Residue replacements in a nanobody designed against a VOC family protein

The target was a VOC family protein from Alphaproteobacteria.

Target sequence: MRLAHISIKVDDLEAAGEFYENVLGFRDVRSGVNRDHYSRHMTDGNIDLALIKYQEGATSLDSQVGGDGPCIHHVGFEVDDLEKWKAQIEDLGLEIISEPGVIPIKFVAPGGHIAEVAPAHHFDLEPR

Starting nanobody sequence: EVQLVESGGGVVQPGGSLRLSCAASGFTISGTPLYWYRQAAGIERELIASIGSDGSTNYVDSVKGRFTISRDNSENTMYLQMNSLRAEDTGLYYCAADFYEGGYSDDDYGDMYWGQGTLVTVSS

Computed backbone of the complex, before any changes:
């Protein structure tokens, strides 16, 4: 198990991207439209950093995380046995918020923040 | 090979109706999250309607009450019924499927399968 992914909801994708790229030395992995948001995935070689911005008027539960402003949206973990971890999440009575058959498995962690679990090597650390 | 093919676009007057189709091949649409996007000139694609694995539907406010997403599993086809069309509805309409080979849909990267788009023009 490792912390592999951080998603940050931002107001200004260009400004945030320039900071991570030009000041912190992150490299682009890939970008694109993902459901009701645009995402820019970047990496330092260890972690996938996703900068996300929801389309105007988005109404999904995910778009409402953190209210109207920017926030750390969720954290993601790579695990060796996804089904074992799904069963543990369920045994703890935690709310799974991702649809059945979707990976990562996203849930409300104790304390109220959003977390997810994915298989080993799920998050890309190189451009596709 | 996974493919999505849109059809049904065309030129229509304000207040008119169109029905778009998205025929899928290479996978079964039953239980697959499906989406309609709209792209006006010079603007990013925007999600306008979705139908989830459980059949639940969602719409952005600008189309709610005018557009209806549906699917027909027996024809492996998704539809978008567009009523009361307005000039601002003009654009290229894409269908997309959140299908991940290996039996899971991928929530992270926007690696959805896309159609080629069908053009809708609303003009007087």
């Amino acid at each position: 198990m490792r912390l592999a992914h951080i998603s940050i909801k931002v107001d200004d994708l260009e400004a945030a991207g320039e900071f991570y790229e030009n000041v912190l030395g992150f490299r682009d992995v890939r970008s694109g439209v993902n459901r009701d948001h645009y995402s820019r995935h970047m990496t330092d070689g260890n972690i996938d950093l996703a900068l996300i911005k929801y389309q105007e008027g988005a109404t999904s539960l995910d778009s409402q995380v953190g209210g109207d402003g920017p926030c750390i949206h969720h954290v993601g973990f790579e695990v060796d046995d996804l089904e074992k971890w799904k069963a543990q999440i369920e045994d703890l009575g935690l709310e799974i918020i991702s649809e059945p058959g979707v990976i990562p498995i996203k849930f409300v962690a104790p304390g109220g923040h959003i977390a997810e679990v994915a298989p080993a090597h799920h998050f890309d650390l190189e451009p596709r | 090979e996974v493919q999505l093919v849109e059809s049904g676009g065309g030129v229509v007057q304000p207040g008119g109706s169109l029905r778009l189709s998205c025929a899928a091949s290479g996978f079964t649409i039953s239980g697959t999250p499906l989406y309609w996007y709209r792209q006006a000139a010079g603007i990013e694609r925007e999600l306008i309607a979705s139908i989830g694995s459980d059949g639940s539907t969602n719409y952005v406010d600008s189309v709610k009450g005018r557009f209806t997403i549906s699917r027909d599993n027996s024809e492996n086809t998704m539809y978008l019924q567009m009523n009361s069309l307005r000039a601002e509805d003009t654009g290229l309409y894409y269908c997309a499927a959140d299908f991940y080979e290996g039996g899971y849909s991928d929530d992270d990267y926007g690696d959805m399968y896309w159609g080629q788009g069908t053009l809708v023009t609303v003009s007087s």

All structures and effects on binding were predicted, not measured, and may be mistaken.

1. Replacing the binder's phenylalanine 99 with lysine and aspartate 108 with threonine, both in CDR3, was predicted to be beneficial. Thr108 kept the hydrogen bonds to target Asn34, His41 and His122 and removed a negative charge near target Glu116, probably easing repulsion. Position 99 had no lasting target contact, although its contribution was not tested separately. Both replacements were carried forward.

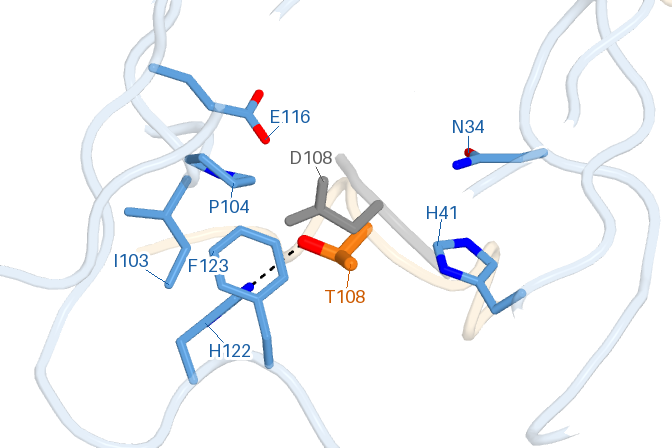
Aspartate 108 to threonine (old side chain gray, new orange), with target residues including Asn34, His41, Glu116 and His122 in blue. Here and below, any dashes link polar atoms that lie close in one sampled model; the text counts only contacts that most of the models share.

2. The variant changing serine 105 to glycine and threonine 108 to aspartate, in CDR3, came out behind the best design so far in the prediction. Gly105 lost the backbone hydrogen bonds to target Gly101 and Ile103, perhaps through greater flexibility, and Asp108 brought negative charge back beside target Glu116. Neither was kept.

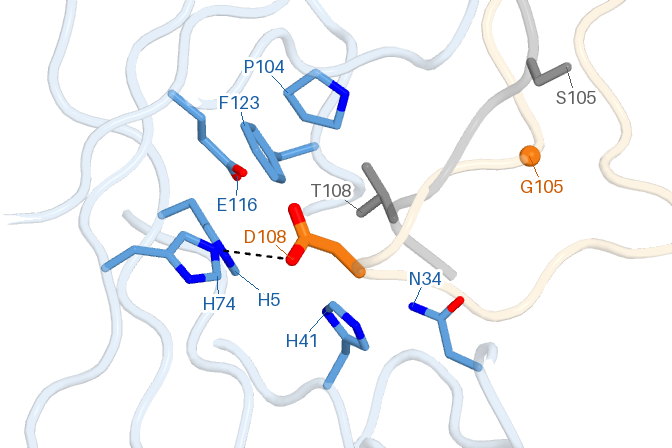
Serine 105 to glycine and threonine 108 to aspartate, with target His41, His74 and Glu116.

3. Changing serine 105 to methionine and methionine 112 to glutamate, in CDR3, was predicted to be neutral. Met105 preserved the backbone pairing and rested against target Arg35 and Val102, while position 112 still only grazed that arginine. Losses elsewhere, including a hydrogen bond from binder Thr108 to target His41, may have offset the added packing. The variant was not adopted.

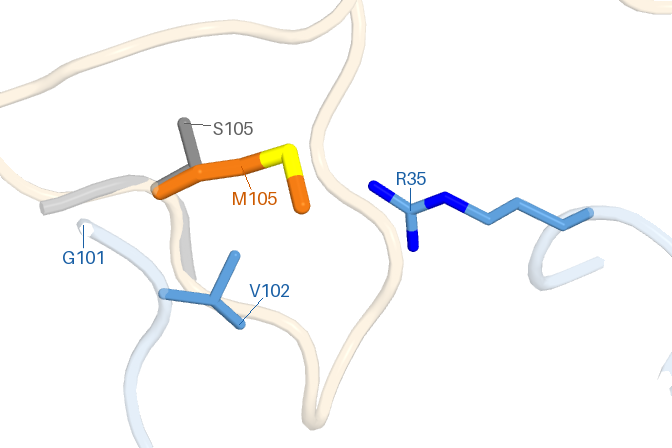
Serine 105 to methionine, with target Arg35, Gly101 and Val102.

4. Predicted affinity was much lower after changing aspartate 106 to asparagine and aspartate 107 to leucine in CDR3. Binder Asp106 had made only marginal contact, whereas Asp107 had formed a salt bridge with target Arg35, which leucine could not supply. No reliable binding arrangement emerged, leaving the cause uncertain, and the variant was dropped.

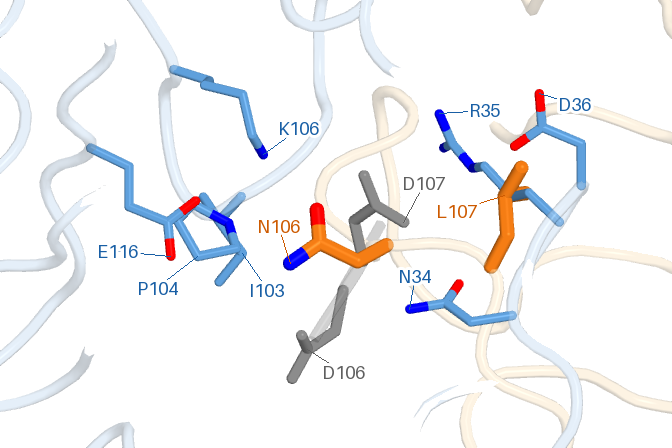
Aspartate 106 to asparagine and aspartate 107 to leucine, overlaid on the earlier pose, with target Arg35 and Ile103.

5. Changing serine 30 to aspartate in CDR1 and aspartate 107 to tryptophan was predicted to be advantageous. Trp107 gave up the salt bridge but retained the backbone bonds to target Asn34 and Ile103, and lay against target Glu99 as well as Arg35 and Val102. Broader packing and removal of a like charge near target Asp62 plausibly outweighed the lost polar contacts. Binder position 30 made no persistent contact. Both replacements were retained.

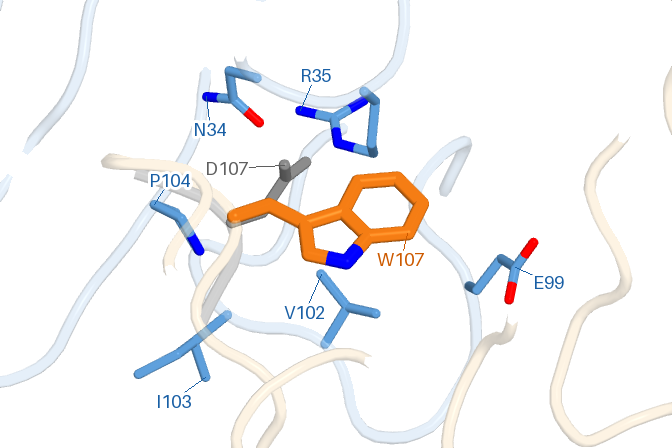
Aspartate 107 to tryptophan, with target Arg35, Glu99 and Val102.

6. Reverting tryptophan 107 to aspartate and threonine 108 to aspartate was predicted to be strongly deleterious. Asp107 formed salt bridges with target Arg35 and Lys106, but packing against target Glu99 disappeared, as did the backbone bonds from position 108 to target Asn34 and His41. The two acids also sat near target Asp62 and Glu116, where repulsion probably added to the cost. Neither reversion was kept.

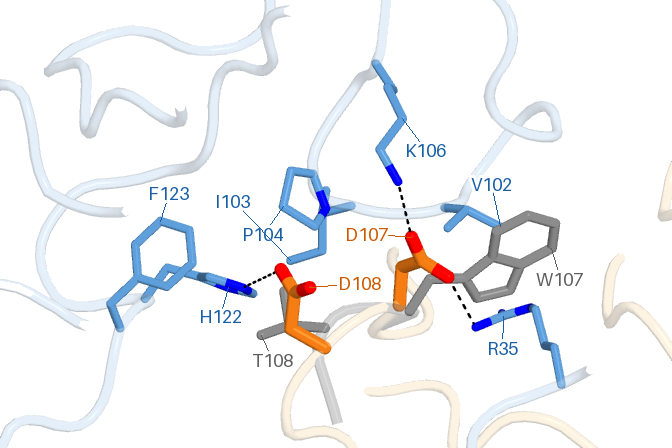
Tryptophan 107 and threonine 108 to aspartate, with target Arg35, Lys106 and His122.

7. With serine 105 changed to leucine and aspartate 106 to isoleucine, the variant fell far behind in the prediction and was discarded. Binder Ser105 had paired with the target backbone, but the new residues could not be placed with confidence. The earlier tolerance of methionine at 105 suggested that leucine's branching or the loss of Asp106 was responsible.

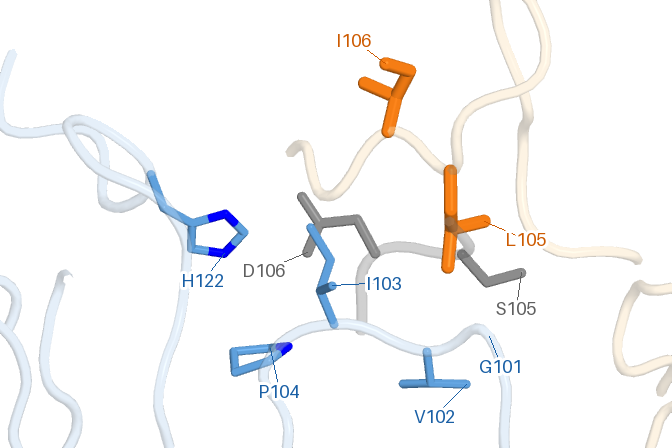
Serine 105 to leucine and aspartate 106 to isoleucine, overlaid on the earlier pose, with target Gly101 and Ile103.

8. Changing glycine 52 to glutamine in CDR2 and tryptophan 107 to aspartate was predicted to be severely damaging. The binder shifted, and Gln52 found no stable partner. Asp107 held only a backbone bond to target Asn34, without tryptophan's packing or its pairing with target Ile103. This was consistent with an anchoring role for the large ring, and neither replacement was retained.

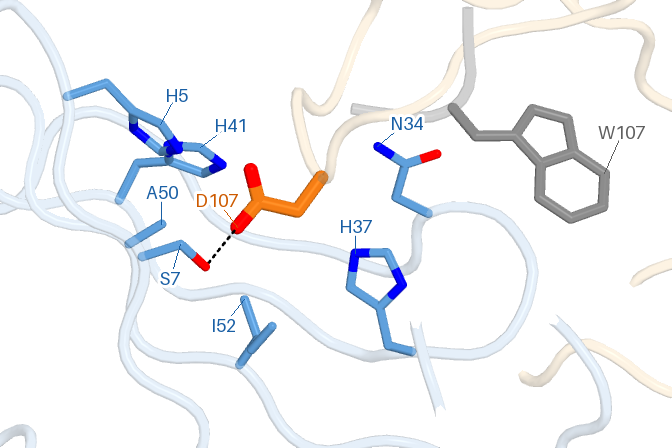
Tryptophan 107 to aspartate, with the earlier binder overlaid on the new pose near target Asn34, His37 and His41.

9. Changing proline 33 to lysine in CDR1 and glycine 52 to asparagine lowered predicted affinity sharply. The binder docked differently, with neither new residue steadily engaging the target. Binder Gly52 had only brushed target Glu99 and Pro33 had no regular partner, so their contacts did not explain the result. The variant was set aside.

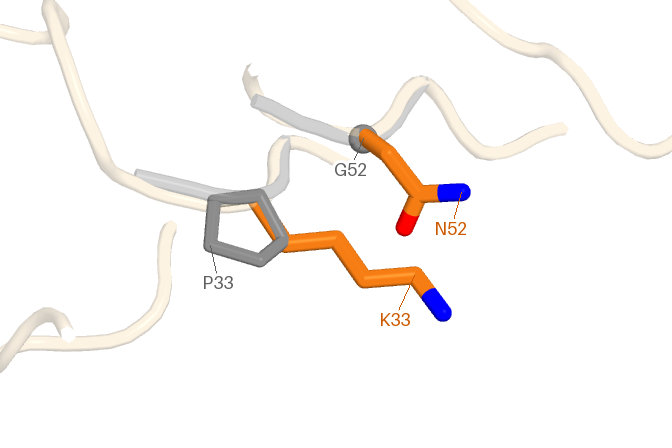
Proline 33 to lysine and glycine 52 to asparagine, with the earlier binder overlaid on the new pose.

10. The CDR3 replacements threonine 108 to serine and aspartate 111 to tryptophan were predicted to be deleterious and were not kept. In a different binding arrangement, Trp111 lay across target Arg30, His41 and their neighbors. This packing apparently did not compensate for losing the salt bridge to target Arg30 and all the steady contacts of binder position 108.

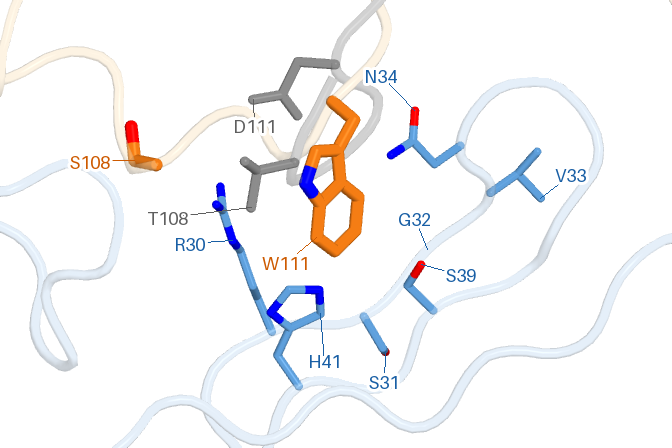
Threonine 108 to serine and aspartate 111 to tryptophan, with target Arg30, Asn34 and His41.

11. The variant changing glycine 52 to lysine and CDR3 tyrosine 100 to isoleucine came out ahead in the prediction. The long, positive side chain of Lys52 packed against target Glu99 and formed a salt bridge with it, where glycine had scarcely reached. This seemed the likelier source of the gain, since Ile100 merely lost a faint contact with target Gly101. Both replacements entered the best design so far.

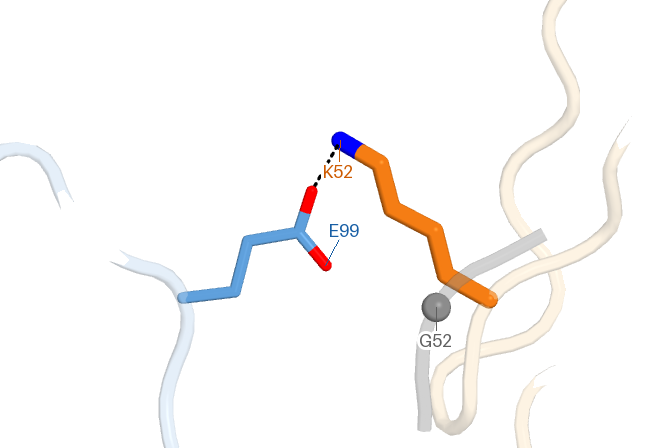
Glycine 52 to lysine, with target Glu99.

12. Changing tryptophan 107 to tyrosine and threonine 108 to tyrosine was predicted to be highly damaging. Tyr108 gained hydrogen bonds to target His5, His74 and Glu116, but Tyr107 no longer covered target Glu99 and Val102, and binder Lys52 and Asp111 lost their salt bridges. Accommodating a ring at 108 may have disturbed the surrounding interface. The variant was dropped.

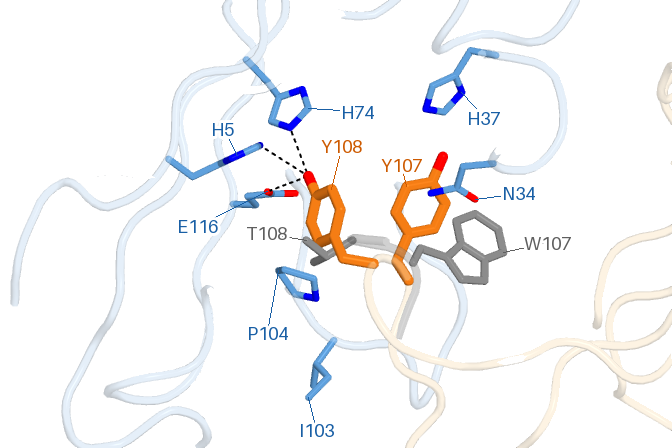
Tryptophan 107 and threonine 108 to tyrosine, with target His5, Asn34, His74 and Glu116.

13. Predicted affinity fell steeply on changing tyrosine 35 to isoleucine in CDR1 and aspartate 106 to glycine. Tyr35 had been in slight contact with target Arg35, and Asp106 had rested against target Ile103. Glycine might have loosened CDR3, but the modelled complex was too uncertain to show this. Neither replacement was kept.

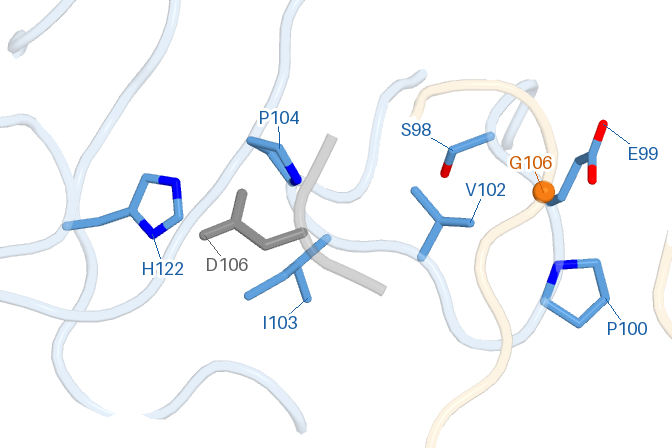
Aspartate 106 to glycine, overlaid on the earlier pose, with target Val102, Ile103 and Pro104.

14. Changing glycine 110 to aspartate and aspartate 111 to asparagine, in CDR3, left the variant behind in the prediction. The salt bridge with target Arg30 moved from binder position 111 to 110, while Asn111 hydrogen-bonded to the same arginine. These contacts offered no clear explanation, although the loop may have favored glycine's backbone freedom. The variant was not adopted.

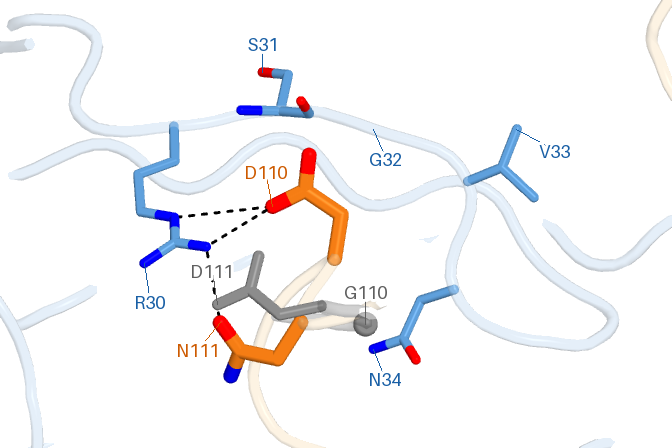
Glycine 110 to aspartate and aspartate 111 to asparagine, with target Arg30 and Gly32.

15. The CDR3 replacements aspartate 106 to glutamate and tyrosine 109 to alanine were predicted to be strongly deleterious and were discarded. Glu106 still touched target Ile103, but Ala109 lost tyrosine's packing against target His41 and Asp124 and its hydrogen bond to the latter's backbone. Binder Thr108 also lost contacts, and Asp111 switched from target Arg30 to Arg128, suggesting that the ring had positioned its neighbors.

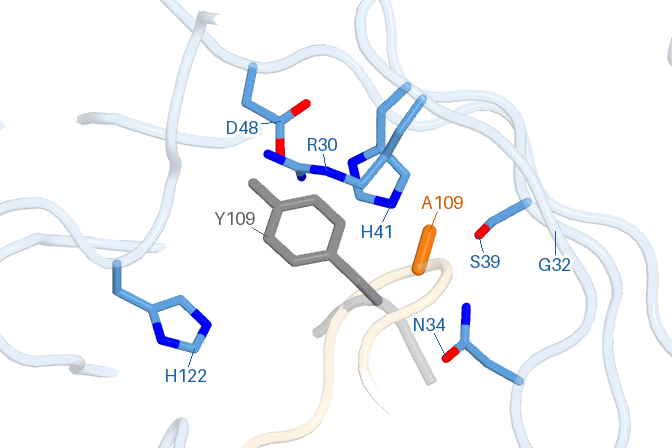
Tyrosine 109 to alanine, with target Arg30, Asn34 and His41.

16. Changing CDR3 tyrosine 104 to arginine and tryptophan 107 to methionine gave much lower predicted affinity. Tyr104 had hydrogen-bonded to target Glu83 and packed against target Gly101 and Ile103. Removing both aromatic rings probably cost considerable packing, although no dependable model of the new interface resulted. The best design so far was unchanged.

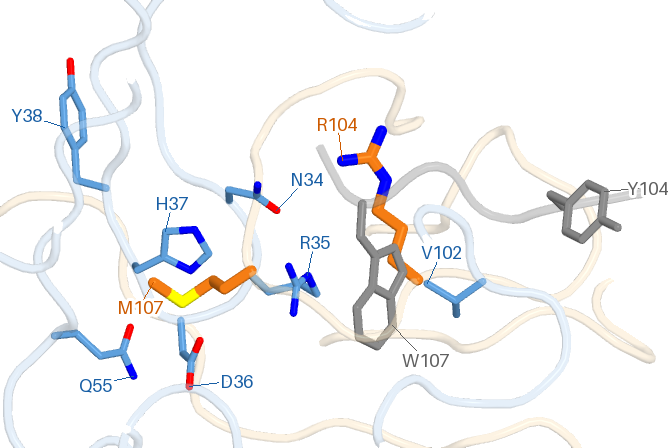
Tyrosine 104 to arginine and tryptophan 107 to methionine, overlaid on the earlier pose, with target Arg35 and Val102.

17. Changing tyrosine 104 to leucine and threonine 108 to serine was predicted to be damaging. The binder shifted, Leu104 made no lasting contact, and Ser108 exchanged threonine's hydrogen bonds for packing against target Arg128. Binder Lys52 lost its salt bridge and Ser105 its backbone pairing, suggesting that one or both original residues had held the loop in register. Neither replacement was retained.

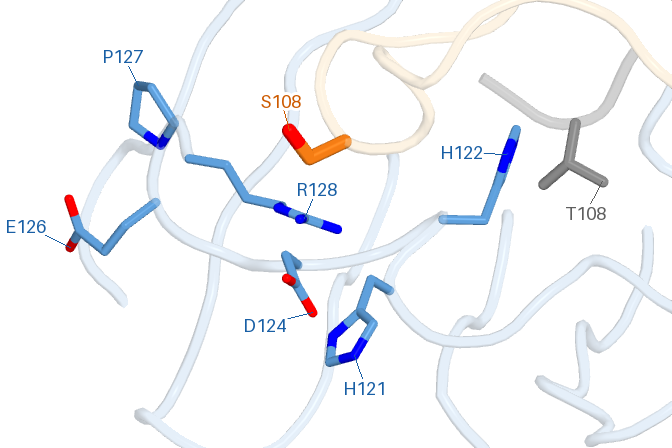
Threonine 108 to serine, with the earlier binder overlaid on the new pose near target His122, Asp124 and Arg128.

The best design overall was variant 11, which had a confidently modelled interface and came out far ahead of the starting nanobody in the prediction. It carried serine 30 to aspartate, glycine 52 to lysine, phenylalanine 99 to lysine, tyrosine 100 to isoleucine, aspartate 107 to tryptophan and aspartate 108 to threonine.

Final sequence: EVQLVESGGGVVQPGGSLRLSCAASGFTIDGTPLYWYRQAAGIERELIASIKSDGSTNYVDSVKGRFTISRDNSENTMYLQMNSLRAEDTGLYYCAADKIEGGYSDWTYGDMYWGQGTLVTVSS

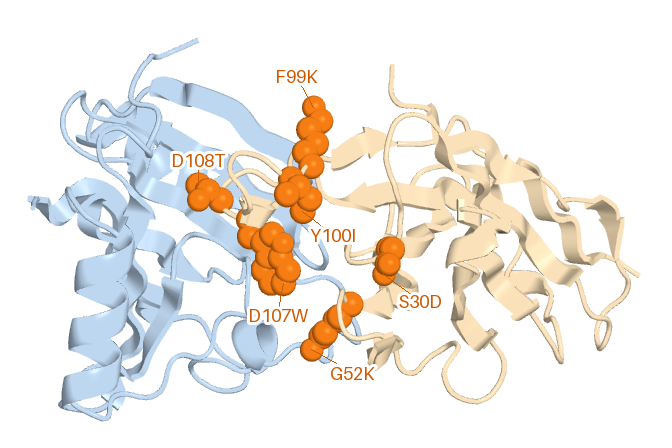
The final complex, with the target pale blue, the binder pale orange and side chains differing from the start as orange spheres.

The predictions favored an interface carried by CDR3, with binder positions 105 and 107 pairing with the target backbone at Gly101 and Ile103. Because replacements came in pairs, individual preferences remained inferences. These were tyrosine at binder position 104 to reach target Glu83, tryptophan at 107 to cover target Arg35, Glu99 and Val102, a small, uncharged threonine at 108, and tyrosine at 109 against target His41 and Asp124. Binder Lys52 and Asp111 complemented the charges of target Glu99 and Arg30, while framework Tyr37, Glu44 and Leu47, never varied, added packing.

The predictions disfavored variants that replaced those aromatic residues, placed aspartate, serine or tyrosine at binder position 108, or moved the acid from 111 to 110. Every variant replacing binder Asp106 also fell far behind, despite that residue's modest contacts. New salt bridges or packing were not favored when they came with a disrupted CDR3 fit.